# Tuning a minibinder against a HigA antitoxin

The target was a bacterial addiction module antidote protein of the HigA family, and the binder was an 89-residue miniprotein.

Target sequence: MTEIVVRRDPSRPPTHPGELLRDDILPALGLSVQDAAGRLGVSRQALHRVTAGTAALTPEMAVRIGKLTGRGGALLLRMQMAHDLWQAERTVDVSAIATVEVAQRA

Starting binder: MSYEELVEEMEREIRDAGLRVEVYWNGDEENNIAASVIAIDPELGEVIRIGVNEVEGKVVIRYPSDLSDEDALRAIEEIVRLEDRYLNN

Predicted starting complex, target first:
């Protein structure tokens, strides 16, 4: 078997899971954001903030969406984690933290 | 381009190569695959498998090392260009 891997440039931010929800998941289900919010039992404004990428897709939201789709919420939550870690790596000042060295054994 | 548009373009390239296409959404959670796109030859079965990994920001394309169908190989080249555009442009 031959394998080709195409990768995103690491300087580009990972996709926010709200984008996948807005642009791909909800349209595939035939649902507007408003319809989805009603079915999920959340406010339209709360879901809108997630689909806009301005609020995190929380574990609770991931569970609700996972039930709605029948496919679970773990993928979306892992996407949120990757997004948040990428941003933290670029914004958190770690210059005062020294890496602990472990002595090499012969 | 959107994720759905990417999948639609990949489907088109596979069909243009004379192959049947199957798409499975969120089908491989263990490998963080948001979608699998599979090209199927009527005699050989699965000949191309494409996994879209949104968690790691990558797309993985697998096919037999002895694949010789020129239309299928050309489709793979077009799909690589689509993936690069999706991930990087």
């Amino acid at each position: 078997m031959t394998e080709i891997v195409v990768r995103r440039d690491p300087s580009r931010p990972p996709t926010h899971p709200g984008e996948l929800l807005r642009d791909d998941i909800l349209p595939a289900l035939g649902l507007s954001v408003q319809d989805a919010a009603g079915r999920l039992g959340v406010s339209r404004q709360a879901l809108h903030r997630v689909t806009a990428g301005t609020a995190a897709l929380t574990p609770e939201m991931a569970v609700r969406i996972g039930k709605l789709t029948g496919r679970g919420g773990a993928l979306l939550l892992r996407m949120q984690m990757a997004h948040d870690l990428w941003q933290a790596e670029r914004t958190v000042d770690v210059s005062a933290i020294a890496t602990v060295e472990v002595a090499q054994r012969a | 381009m959107s994720y759905e548009e990417l999948v639609e373009e990949m489907e088109r390239e596979i069909r243009d190569a004379g192959l049947r296409v199957e798409v499975y959404w969120n089908g491989d959670e263990e490998n963080n695959i948001a979608a699998s796109v599979i090209a199927i030859d009527p005699e050989l079965g699965e000949v191309i498998r494409i996994g879209v990994n949104e968690v790691e920001g990558k797309v993985v394309i697998r096919y037999p090392s002895d694949l010789s169908d020129e239309d299928a190989l050309r489709a793979i080249e077009e799909i690589v260009r689509l993936e690069d555009r999706y991930l990087n442009n």

Every structure and binding effect described here was computed, not measured.

In the starting model, the binder's fourth strand paired with the target's N-terminal strand, with the binder's second helix lying alongside. The binder's first helix and several loops met a helical surface that included target L20, D24, L75, R78 and M79. Each round changed the parent sequence, meaning the best design up to that point.

## Facing the target's helices

In round 1, the A34L variant was predicted to bind far less tightly than the parent sequence. Binder A34, on the second strand, had only grazed target L75, and with leucine there the model found no reliable bound arrangement. The larger side chain may simply have had no room.

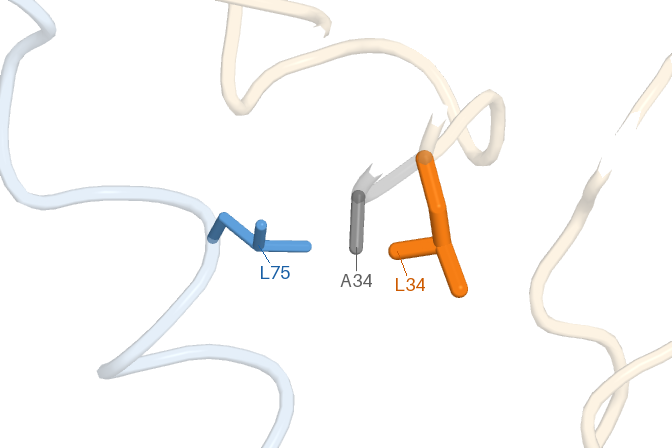
A34L is overlaid on the earlier pose near target L75, with the old side chain in gray, the new one in orange and the target in blue. Only one of the repeated predictions is pictured each time, with dashes for its possible hydrogen bonds; only those that persist from model to model count as bonds in the text.

Engineered into the parent sequence in round 2, E54L greatly tightened predicted binding. The binder's loop glutamate had hydrogen-bonded to target T15 and rested against M79. Leucine gave up that bond, kept M79 and reached target L20, suggesting that this greasy patch suited a hydrocarbon better than a charge. E54L was carried forward.

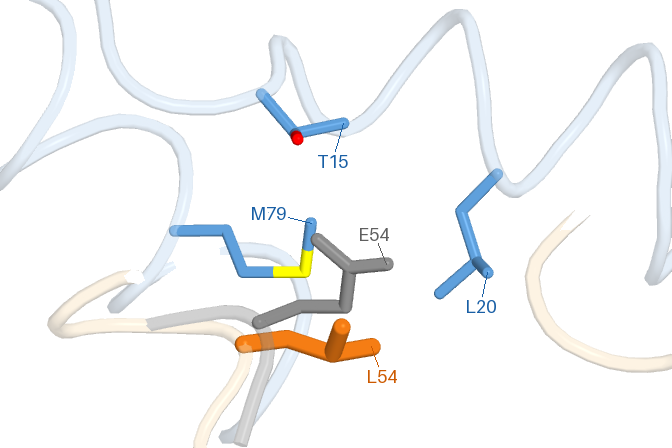
E54L is shown with target T15, L20 and M79.

## Along the paired strands

Round 3's V55F+R62W sharply weakened predicted affinity. Binder V55 had leaned on target R78 from a loop, while binder R62 had touched target M1 and formed a salt bridge with E3. The variant could not be placed confidently. Crowding or the lost charge pair could have been responsible, but neither change was tested alone.

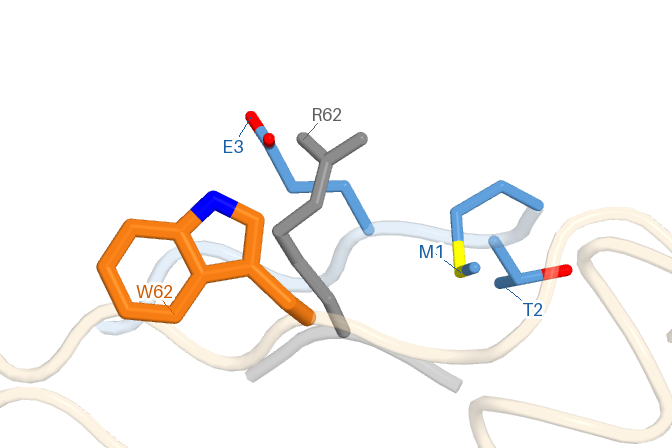
R62W is overlaid on the earlier pose beside target M1, T2 and E3.

Assessed in round 4, R62Y+N88D was expected to bind much less strongly than the parent sequence. Tyrosine still touched target M1 and E3, but a hydrogen bond replaced the salt bridge. At the end of the binder's second helix, N88 had hydrogen-bonded to target R12 and the backbone of R7 and D9, whereas aspartate only brushed D9 and R12. Its side chain cannot donate hydrogen bonds as asparagine's does, so either change could have been costly.

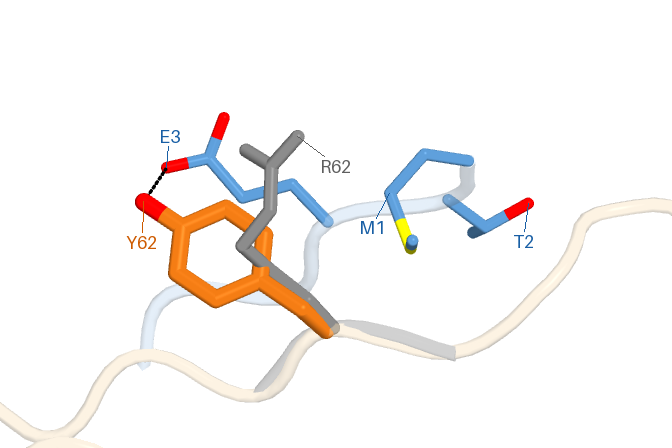
R62Y is shown with target M1, T2 and E3, with the old binder overlaid on the new pose.

For Y63L in round 5, predicted affinity was about flat, and the parent sequence stayed. Leucine kept this strand position's backbone hydrogen bond to target T2 and its packing against T2 and I4. The aromatic ring and hydroxyl therefore seemed dispensable.

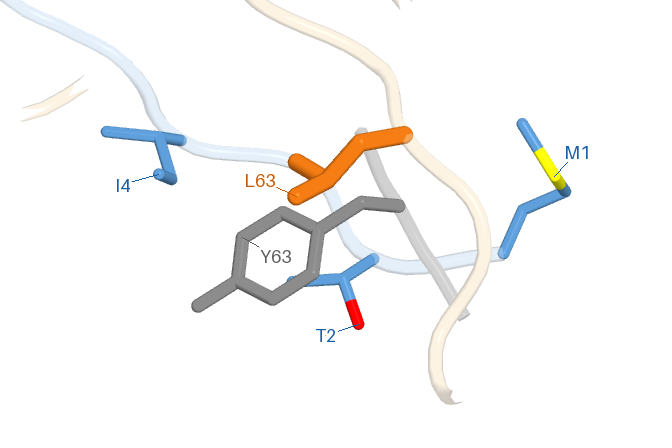
Y63L is shown beside target M1, T2 and I4.

The E4H+I61V variant of round 6 was predicted to bind about as tightly as the parent sequence and was not kept. On the binder's first helix, histidine removed a negative charge near target D24 and touched D23, but lost a backbone hydrogen bond to D24. Binder V61 preserved the strand's backbone bond with target I4. Both changes may have been mild, or their effects may have cancelled.

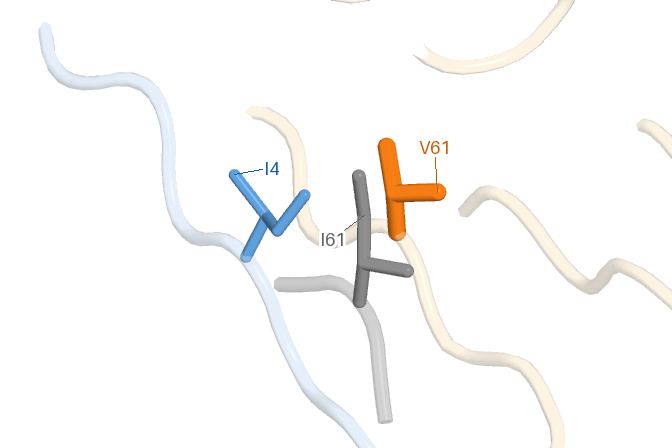
I61V is shown next to target I4.

Introduced in round 7, I61K greatly loosened modelled binding. Isoleucine had paired with target I4 through its backbone, which lysine could also do in principle, yet no convincing complex emerged. A nonpolar side chain may have been needed to hold the binder's strand in place.

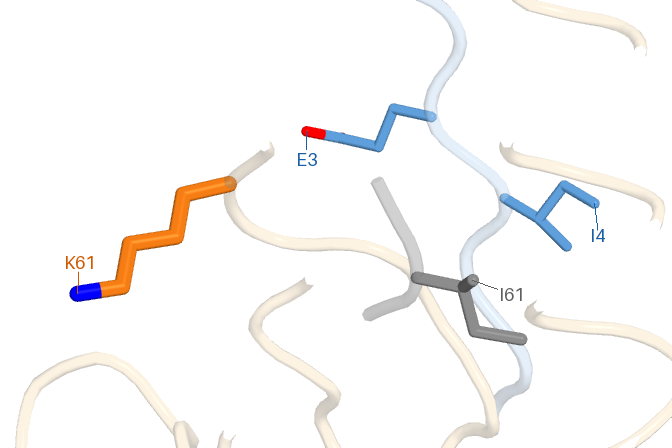
I61K is overlaid on the earlier pose near target E3 and I4.

## The first helix and the pairing strand

In round 8, Y3L improved predicted affinity and joined the parent sequence. Tyrosine on the binder's first helix had lain against target L20 and D24. Leucine retained the L20 contact, and its backbone hydrogen-bonded to D24. The smaller nonpolar side chain perhaps let the helix settle more comfortably.

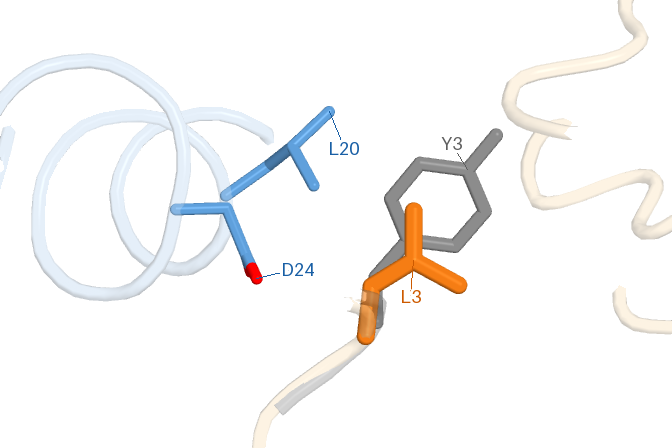
Y3L is shown with target L20 and D24.

When I61T was assessed in round 9, it was predicted to bind far less strongly than the parent sequence. Where isoleucine had paired with target I4, threonine gave no trustworthy pose. Threonine is close in shape to the valine tolerated in round 6 but carries a hydroxyl, which pointed to polarity as the problem.

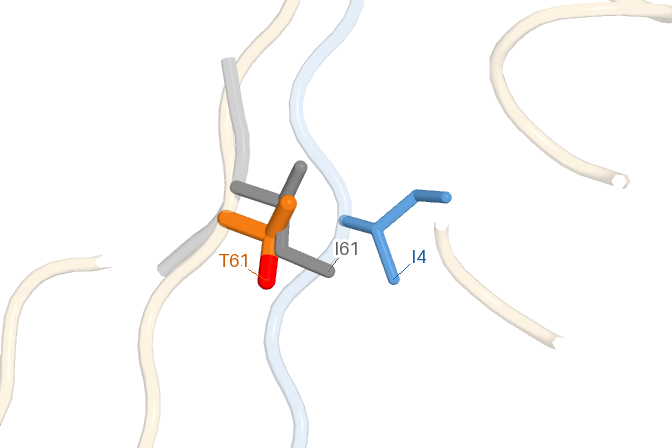
I61T is overlaid on the earlier pose beside target I4.

## The binder's loops

With V55I+S65K in round 10, predicted affinity went down. Isoleucine added target L75 to valine's contacts with R78 and M79. Binder S65 had hydrogen-bonded to target M1 and T2, while lysine hardly reached either. Losing those bonds at the end of the strand pair was a plausible cost, though isoleucine could also have contributed.

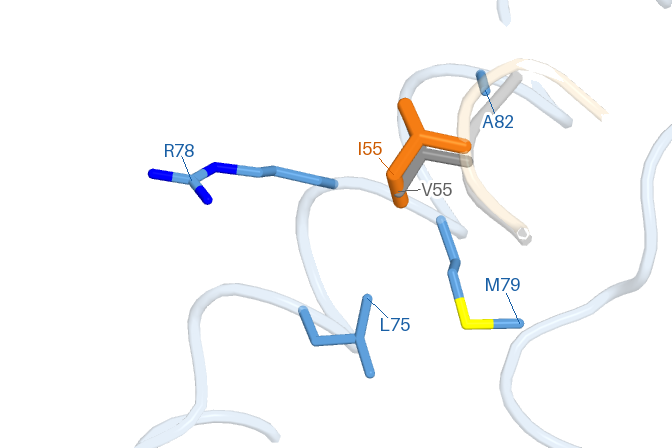
V55I is shown among target L75, R78, M79 and A82.

Round 11's N32V variant was predicted to bind much less tightly than the parent sequence. The binder's loop asparagine had hydrogen-bonded to target R78, whereas valine could only rest against it. Binder N88 also lost its bond to the backbone of target R7. The target's R78 apparently needed a polar partner here.

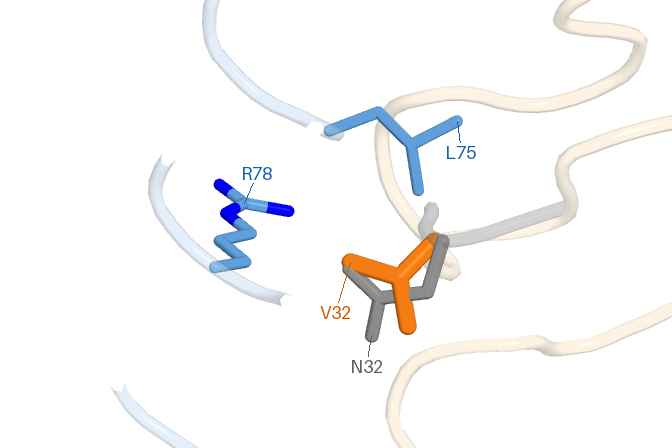
N32V is shown with target L75 and R78.

## The binder's two helices

Built into the parent sequence in round 12, I76V+L87T loosened predicted binding. Both changes lay on the second helix, where position 76 only skimmed target I4 before and after. Binder L87 had spanned target V6, R7 and R8, but threonine retained only R8, and binder V80 lost contact with V6. Thinner coverage of the target strand was the likelier cause, although the changes were not separated.

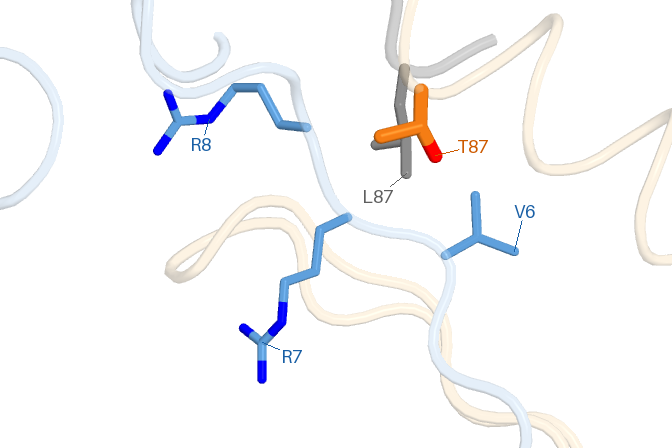
L87T is shown beside target V6, R7 and R8.

In round 13, L3H+V60L greatly weakened computed affinity. Histidine touched target L20 and D24 and hydrogen-bonded to the latter. On the binder's strand, V60 had nestled against target E3 and V5, while leucine made only glancing contact. A polar ring beside L20, or the loss of a strand-favoring valine, could each have hurt.

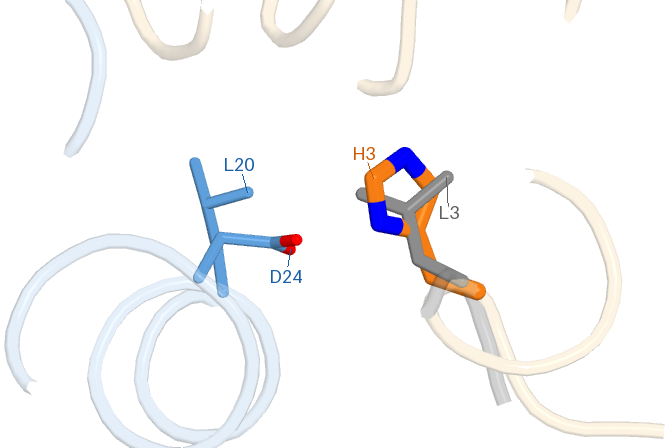
L3H is shown with target L20 and D24, with the old binder overlaid on the new pose.

## Around target R78

Evaluated in round 14, D28N+V55I was expected to bind less strongly than the parent sequence. The binder's loop residue D28 had no stable target contact, and asparagine merely grazed target R78. I55 again added target L75 to R78 and M79. The contacts did not explain the decline, but two setbacks involving V55I cast suspicion on it without isolating it.

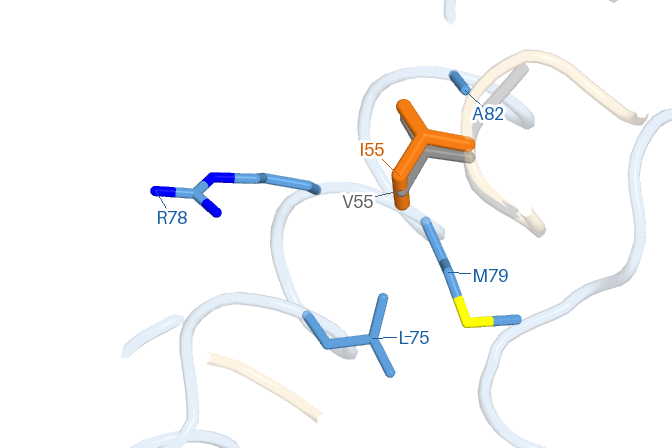
V55I is shown with target L75, R78, M79 and A82.

For N32Y+V60I in round 15, modelled affinity fell. Tyrosine kept a hydrogen bond to target R78 and added packing against it, while isoleucine maintained valine's contacts with target E3 and V5. Nothing in those contacts accounted for the drop or showed which change caused it.

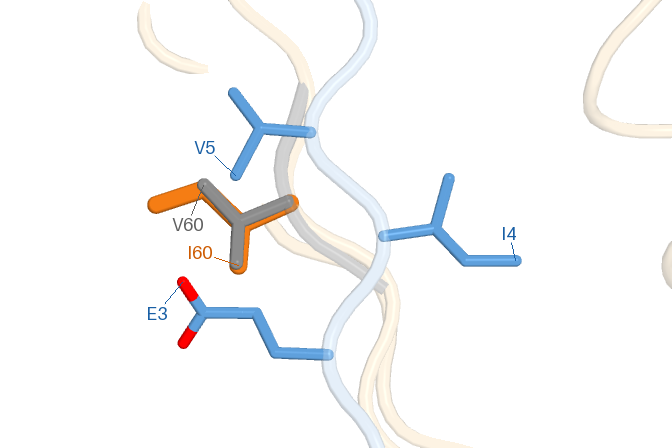
V60I is shown alongside target E3, I4 and V5.

## Beside target D24 and V6

The E4S+E83A variant of round 16 was predicted to bind more tightly than the parent sequence, and both changes were kept. Binder E4 had placed a negative charge near target D24. Serine removed it, retained the backbone hydrogen bond and added a side-chain bond to D24. On the second helix, alanine touched target V6 as glutamate had, although binder V80 lost its V6 contact. Relieving repulsion and removing a charge beside a nonpolar residue were both plausible benefits, so the gain belonged to the pair.

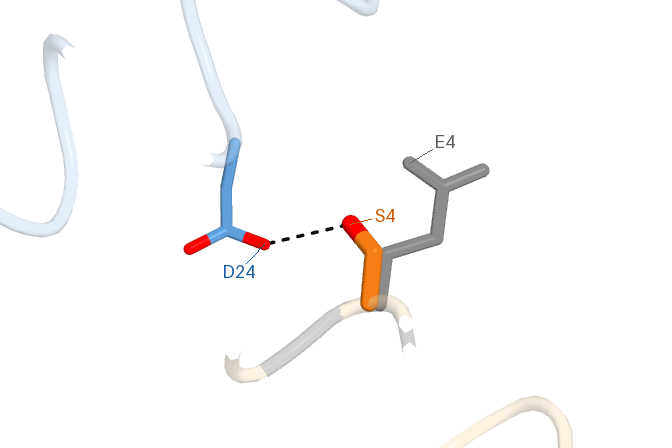
E4S is shown next to target D24.

## The whole interface

The best design combined Y3L+E4S+E54L+E83A. It had a confidently modelled interface and was predicted to bind far more tightly than the starting binder.

Final binder: MSLSELVEEMEREIRDAGLRVEVYWNGDEENNIAASVIAIDPELGEVIRIGVNLVEGKVVIRYPSDLSDEDALRAIEEIVRLADRYLNN

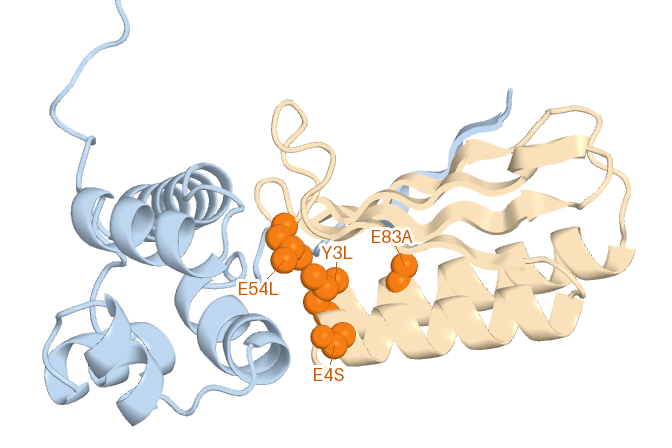
The final complex is shown with the target in pale blue, the binder in pale orange and the side chains that differ from the start as orange spheres.

The predictions favored a binder whose G57, V59, I61 and Y63 paired backbone to backbone with the target's N-terminal segment. Binder position 61 appeared to need a nonpolar side chain, isoleucine or valine, while position 63 accepted tyrosine or leucine. Evidence from paired changes was less direct, but supported keeping binder V60 against target V5, R62 opposite target E3, L87 over target V6 to R8, and the hydrogen-bonding S65 and N88 at either end.

On the target's helical surface, the predictions favored leucines at binder positions 3 and 54 against target L20, and asparagine at 32 to hydrogen-bond with target R78. Small, uncharged residues at binder positions 4 and 83 were favored together. The choices to avoid were a polar or charged residue at 61, leucine at 34, glutamate at 54, valine at 32 and, more tentatively, anything larger than valine at 55 or 60.